# Editing a minibinder against a TetR protein

A tryptophan sits in one of the helices of our target, the regulatory protein TetR from Paludibacter. The site around it includes leucines and isoleucines, a scattering of charged side chains and a glycine-rich loop. The binder is an 86-residue miniprotein that meets this surface mainly through two helices.

Target sequence: MRLKDEDKISRIYRAAIQVINKDGFQGSSMSKIANEADVSAATIYLYFENKDDMLKKLFIESKANKGKSYFHGGISHTPSKGTFRTIWLNHYQYIKENMDEYIFLENFSNCPLIDRIEKENKLDYCPVFETLFEQSKKIQLLQPLHNDIIYSLLFAPISYMVKKSKFQETELSTNDLIQIFEASWRAISI

Starting binder: NDDDDEELDFLIDWVSSLANSKKPNKSEYERAKLYIVMYVYDNPDEIEEVIEILLGLLSKASNEYAKELAAEIKDALAELEDEDDD

Here is the predicted structure of the unmutated complex.
Amino acid sequence: MRLKDEDKISRIYRAAIQVINKDGFQGSSMSKIANEADVSAATIYLYFENKDDMLKKLFIESKANKGKSYFHGGISHTPSKGTFRTIWLNHYQYIKENMDEYIFLENFSNCPLIDRIEKENKLDYCPVFETLFEQSKKIQLLQPLHNDIIYSLLFAPISYMVKKSKFQETELSTNDLIQIFEASWRAISI
Amino acid sequence: NDDDDEELDFLIDWVSSLANSKKPNKSEYERAKLYIVMYVYDNPDEIEEVIEILLGLLSKASNEYAKELAAEIKDALAELEDEDDD
Repeated sequence: MRLKDEDKISRIYRAAIQVINKDGFQGSSMSKIANEADVSAATIYLYFENKDDMLKKLFIESKANKGKSYFHGGISHTPSKGTFRTIWLNHYQYIKENMDEYIFLENFSNCPLIDRIEKENKLDYCPVFETLFEQSKKIQLLQPLHNDIIYSLLFAPISYMVKKSKFQETELSTNDLIQIFEASWRAISI
Repeated sequence: NDDDDEELDFLIDWVSSLANSKKPNKSEYERAKLYIVMYVYDNPDEIEEVIEILLGLLSKASNEYAKELAAEIKDALAELEDEDDD
């Protein structure tokens, strides 16, 4: 059985992300986040020394969650269309289920503080993807594109479409998902 | 086609896990359905094998979500057999 403190941590992280997404980093405050999480201000300071520490810890946790999602379920790393389809579907599910966290990551991905944090904490999910992309290019499954281009063509379209569907309060159909993946696959494969 | 077998093995393991779960969850079954449909879309020659394996796994579960998924697999894959081909 999970303890109250563990539940409290989850509420605090979610509240922090929600307040920052809504009001911006500058417009957020520790007391506002405490109110949103339904905890005391003293409790917030048990987890965060200040707002910069909060941003760092939130980004580290969020980036780790995103990175784990791609290979959820222990899927094979063998280069194939099937491997890429499964990773793509895992990413789709991650965004759909964790929209606030995903928006938070997008909003802060180019911040200088975050760039340093990523390097120092090795939060980059790139090593697994770089191995997969390079192996896929070697066997001529994928075009010899820069890895950032492959990543963007594979994931950016579905990320955009899921965000759009959330704002419009609509659902992407299975046929929509097939069409988007096939377009991305065609863009990167030989 | 041994590489395609790895994806099918992943789906089989996943559906087996869902069927054996003591706490069935509708959203997990809906997620699995999506992965199955997208697999079959790209592997149409395997439709009958996929149906037989997955329905066998789902028949062991007693929950309503497993029954719904089994029915949906039958319907969706039958429609794919009527298929579209060009």

Every structure and outcome here is a model's prediction, and none comes from an experiment. Each mutant is built from the running best and compared with it. Edits always refer to binder residues.

## W14R

What happens when arginine replaces a tryptophan in the binder's first helix? W14R is predicted to be beneficial. W14 has no lasting contact with the target, whereas R14 lies against G73 in the target's loop, perhaps because a long, flexible side chain reaches it more easily.

Elsewhere, the binder's E28 gains a hydrogen bond to the target's H72, and its S27 gains one to E97, while its L34 loses touch with T174. The benefit may therefore extend beyond the new side chain. W14R carries forward into the running best.

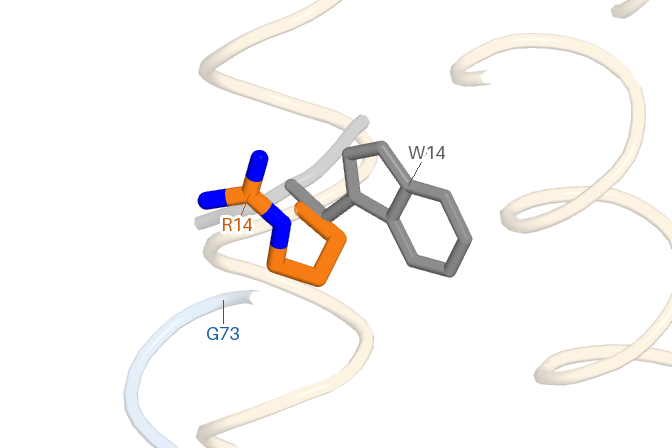
W14R beside the target's G73, with the old side chain in gray, the new one in orange and the target in blue. In every panel, a dashed line is a polar contact in that particular model; the text counts only contacts that most of the models share.

## E6L + E28G

How does the binder respond to replacing a glutamate in each helix? E6L + E28G scores far below the running best. In the first helix, E6 hydrogen-bonds to the target's S76 and T78, while leucine only grazes T78. In the second, glycine has no side chain to keep E28's bond to the target's H72. Either loss could matter, and this pair cannot separate them.

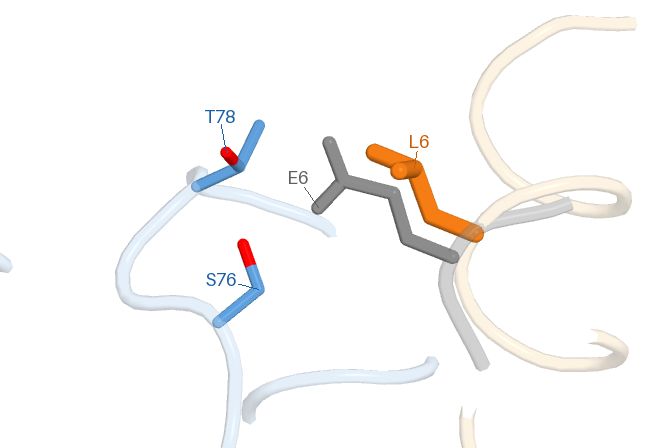
E6L with the target's S76 and T78.

## E28R

What does reversing the charge at position 28 do? E28R is predicted to be severely damaging. The hydrogen bond to the target's H72 disappears, and arginine finds no stable partner. A carboxylate can accept a hydrogen bond from histidine, which neither arginine's side chain nor glycine can do, so that ability plausibly matters here.

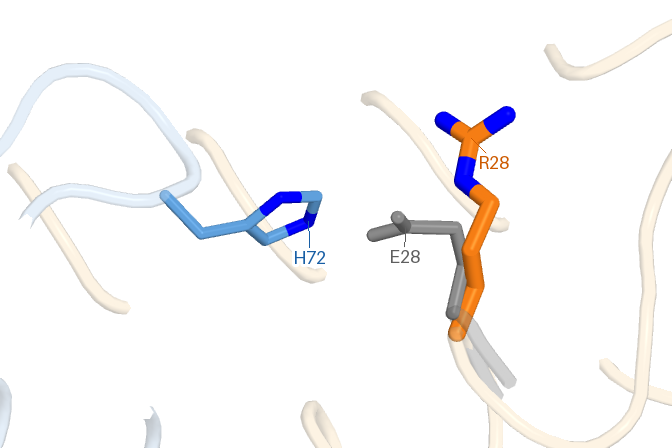
E28R with the target's H72.

## E6P + M38F

What about proline early in the first helix and phenylalanine in the second? E6P + M38F is predicted to bind better. P6 gives up glutamate's hydrogen bonds but still rests against the target's T78, and proline is often comfortable near the start of a helix.

F38 keeps methionine's contacts with the target's R85, L89, L177, I178 and F181, and also reaches the tryptophan, W88. A rigid aromatic ring may fill this largely hydrophobic pocket more fully, although neither edit is tested alone. Both join W14R in the running best.

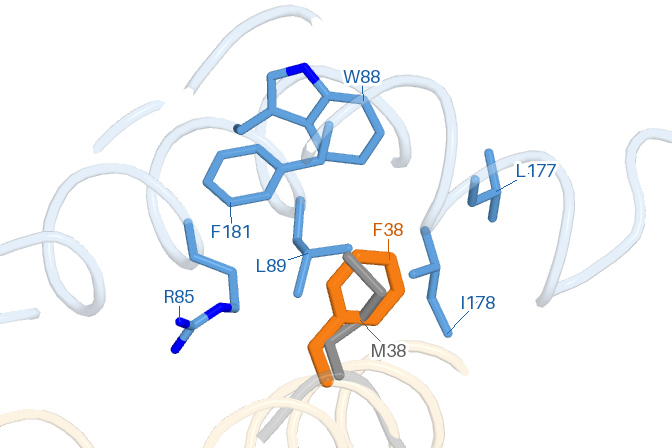
M38F among the target's R85, W88, L89, L177, I178 and F181.

## R31I

How does isoleucine compare with arginine at position 31, in the second helix? R31I is predicted to be strongly deleterious. R31 lies against the target's H72 and Q93, hydrogen-bonds to N90 and forms a salt bridge with E97. Isoleucine touches L89 and Q93 but can make neither polar link.

The binder's R14 and E28 also lose their contacts with the target's loop, suggesting that R31 helps hold its neighbors in place.

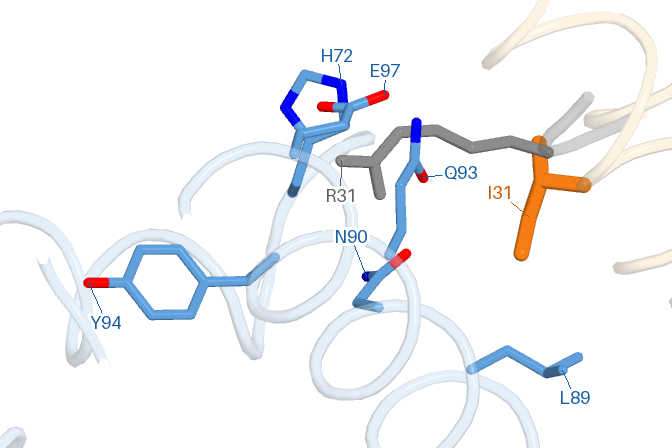
R31I with the target's H72, L89, N90, Q93, Y94 and E97.

## E30H

What changes with histidine at the adjacent position? E30H is predicted to be neutral, and the running best keeps its glutamate. E30 hydrogen-bonds to the target's Q93 but sits near the like-charged E97. Histidine removes that charge pairing and only brushes Q93, so a lost bond and a relieved repulsion may cancel out.

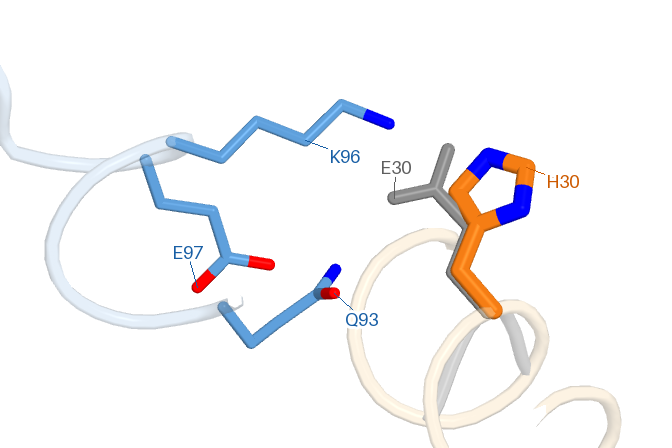
E30H near the target's Q93, K96 and E97.

## F10M + E30H

And if that histidine comes with a methionine in the first helix? F10M + E30H is much less likely to bind, by the model. F10 nestles against the target's G73, G74, I75 and T86, while methionine makes only glancing contact with I75, S76 and T86. H30 again just skims Q93. Since E30H alone is neutral, suspicion falls on F10M.

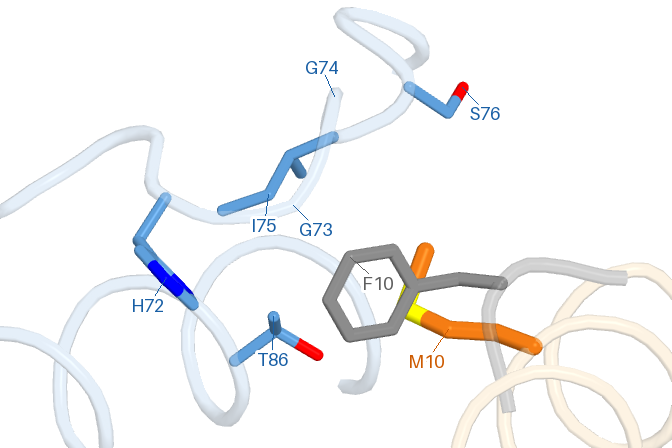
F10M with the target's loop from H72 to S76, and T86.

## F10M + Y39F

How does the same methionine fare alongside an edit in the second helix? F10M + Y39F scores well below the running best. M10 holds on to the target's T86 but leaves the loop, and the binder's E28 loses its bond to H72. Neither tyrosine nor phenylalanine at 39 engages the target consistently, so the contacts point to position 10, though an effect of Y39F on the binder's fold remains possible.

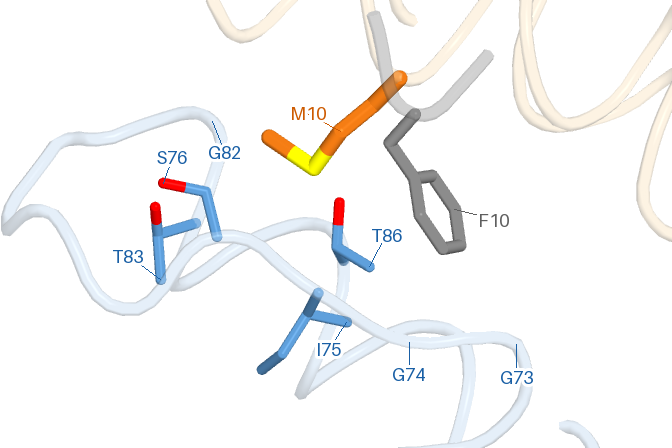
F10M with the target's G73 to S76, G82, T83 and T86.

## P6L + R31V

What do two branched hydrophobic side chains do at positions 6 and 31? P6L + R31V is predicted to bind far worse. Leucine meets the target's S76 and T78 only faintly, where proline sat against T78. Valine keeps contact with Q93 but drops arginine's links to H72, N90 and E97. This resembles R31I, but the share due to P6L is unknown.

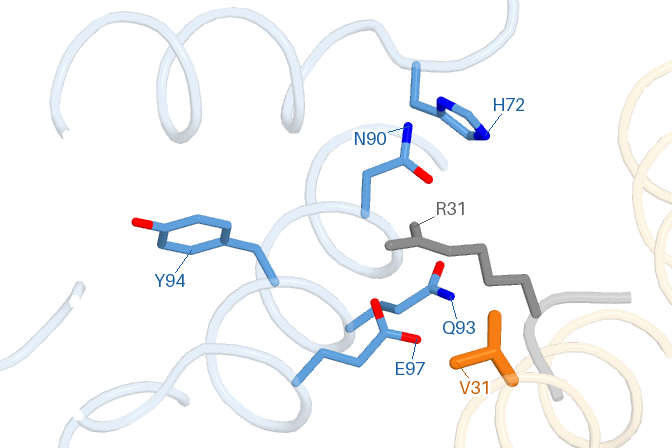
R31V with the target's H72, N90, Q93, Y94 and E97.

## E28G + R31V

What follows from shortening both side chains that meet the target's histidine? E28G + R31V is predicted to be highly damaging. G28 makes no lasting contact, and V31 retains only the target's Q93. The binder settles into a different position, with its F10 moving from the target's G73 and G74 toward S76 and G82. The original pair may help set where the binder sits.

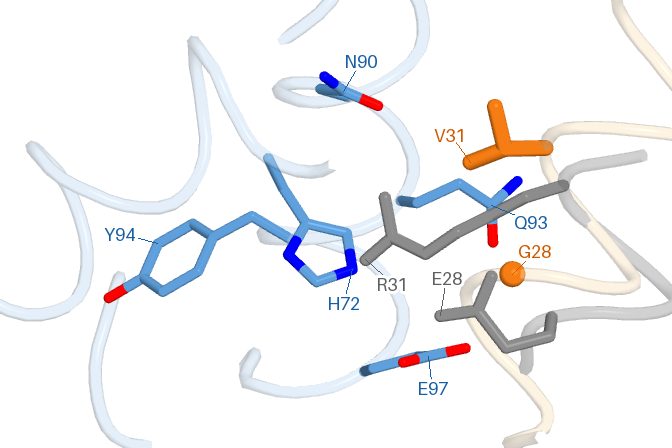
R31V and E28G with the target's H72, N90, Q93, Y94 and E97.

## D13E + R31S

How about a longer acid in the first helix and a small polar residue at 31? D13E + R31S falls far below the running best in score. D13 only brushes the target's G73, and glutamate loses even that. Serine scarcely reaches Q93 and replaces none of arginine's bonds. D13E is not isolated, but the result suggests that position 31 needs length and charge as well as polarity.

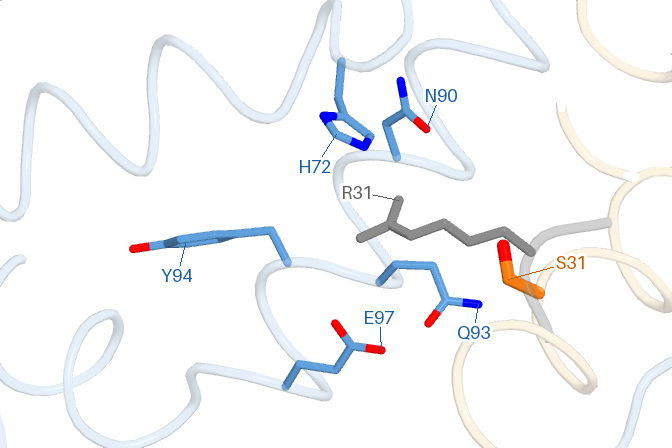
R31S with the target's H72, N90, Q93, Y94 and E97.

## R31V

What does valine at 31 do by itself? R31V is predicted to bind much worse. It again touches only the target's Q93, and the binder's F10, R14 and E28 each lose a contact with the loop. This edit is thus enough to produce a large drop without P6L or E28G, probably because it removes arginine's polar network.

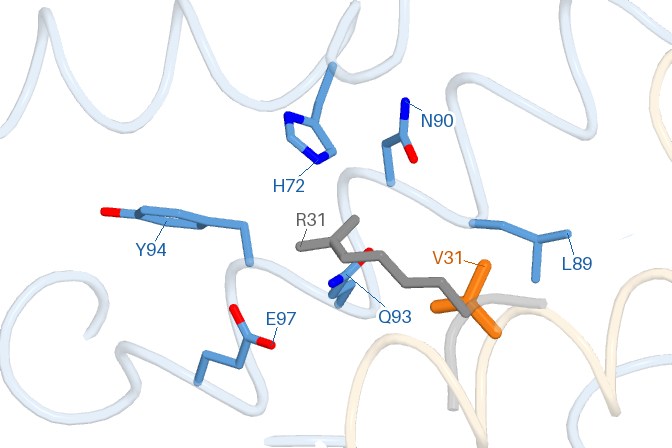
R31V with the target's H72, L89, N90, Q93, Y94 and E97.

## L34V

One turn along the second helix, how does valine compare with leucine? L34V is predicted to be deleterious, though less so than R31V. Leucine spans the target's L89 and Y92, while the shorter valine reaches only L89. Reduced hydrophobic contact is a likely cause, and the binder's E30 also loses its bond to Q93.

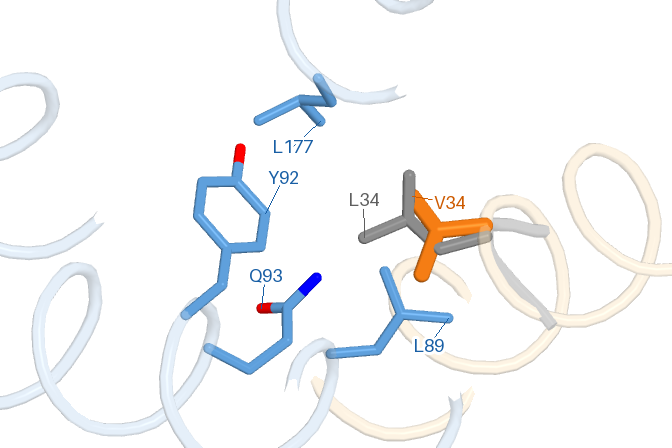
L34V with the target's L89, Y92, Q93 and L177.

## F10M

What is the effect of methionine at 10 with no other edit? F10M leaves the binder far less likely to bind, by the model. Phenylalanine's close fit gives way to light touches on the target's S76, G82, T83 and T86. Glycines leave their backbone exposed, and a flat ring probably lies against G73 and G74 better than a flexible chain can. This alone could account for both earlier mutants containing F10M.

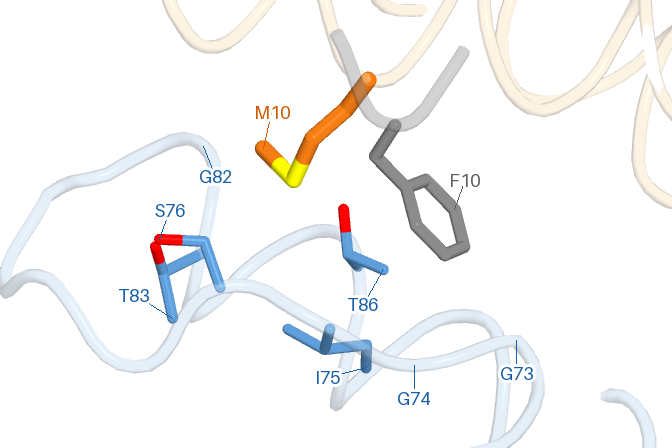
F10M with the target's G73 to S76, G82, T83 and T86.

## L34Y

What happens with an aromatic ring at 34? L34Y is predicted to be tolerated, scoring about level with the running best, and is not carried forward. Tyrosine keeps the target's L89 and Y92 and adds L177. The contacts do not explain why that addition brings no gain, but together with L34V the result suggests that reaching Y92 is what counts.

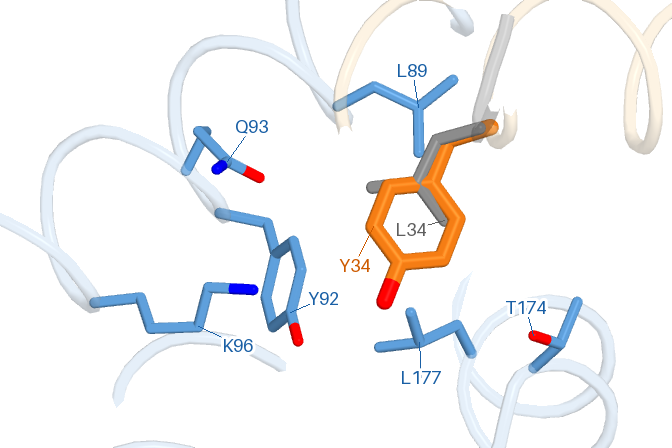
L34Y with the target's L89, Y92, Q93, K96, T174 and L177.

## F38M + D42Q

How does a return to methionine at 38 combine with an uncharged residue one turn later? F38M + D42Q scores below the running best. M38 keeps the target's L89, L177 and I178 but loses R85, W88 and F181. Q42 still touches R85, yet cannot form aspartate's salt bridges to K81 and R85. Both losses plausibly contribute, outweighing any relief from removing an acid near the target's E182.

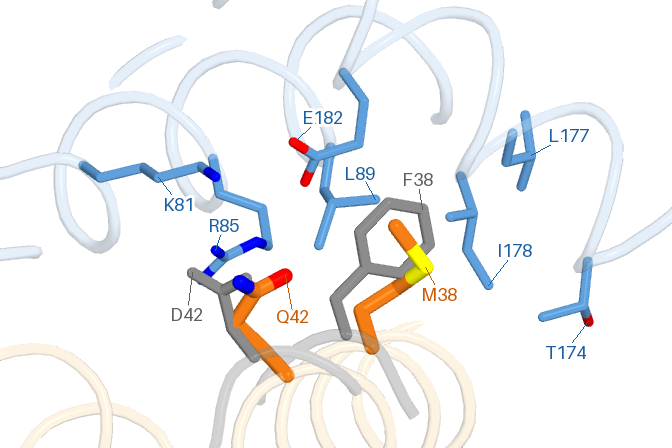
F38M and D42Q with the target's K81, R85, L89, T174, L177, I178 and E182.

## R14E + F38W

What comes of a charge reversal at 14 and a larger ring at 38? R14E + F38W is predicted to be very damaging. Glutamate loses arginine's contact with the target's G73. Tryptophan keeps most of the pocket contacts and hydrogen-bonds to E182, but loses L177. The binder's F10 also slips off the target's glycines. The bulkier ring may displace the binder, or the loop may need R14, and these explanations cannot be told apart here.

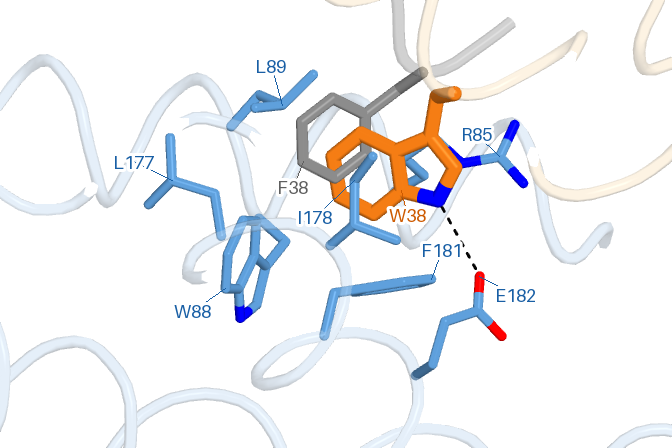
F38W among the target's R85, W88, L89, L177, I178, F181 and E182.

## The best design overall

The best design carries E6P + W14R + M38F. It scores far above the starting binder, and its interface is predicted with confidence.

Final binder: NDDDDPELDFLIDRVSSLANSKKPNKSEYERAKLYIVFYVYDNPDEIEEVIEILLGLLSKASNEYAKELAAEIKDALAELEDEDDD

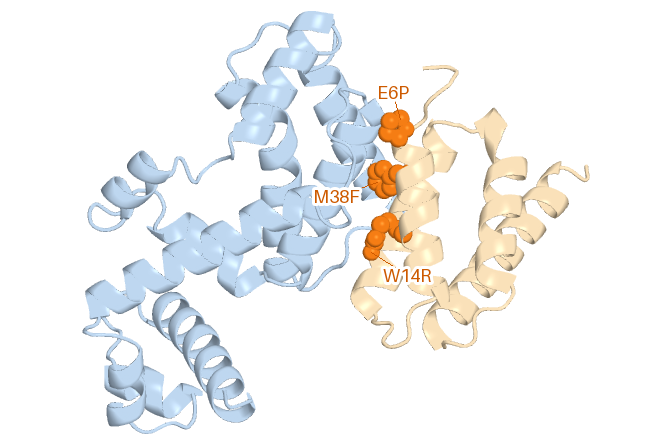
The whole final complex, with the target in pale blue, the binder in pale orange and the side chains changed from the start as orange spheres.

## What this target wants

The predictions favor a hydrophobic center with well-placed polar partners around it. The clearest preferences are for the binder's F10 against the target's glycine-rich loop, E28 bonded to H72, and R31 reaching N90 and E97. Arginine also does better than tryptophan at 14, beside the loop.

In the center, position 34 appears to need a side chain long enough to reach the target's Y92, such as leucine or tyrosine. The best design has F38 in the pocket by the target's W88, D42 paired with K81 and R85, and P6 against T78, though these positions are only ever edited alongside others. Position 30 accepts either glutamate or histidine.

The predictions argue against methionine at 10, a positive charge at 28, valine at 34, and shorter, uncharged replacements for arginine at 31.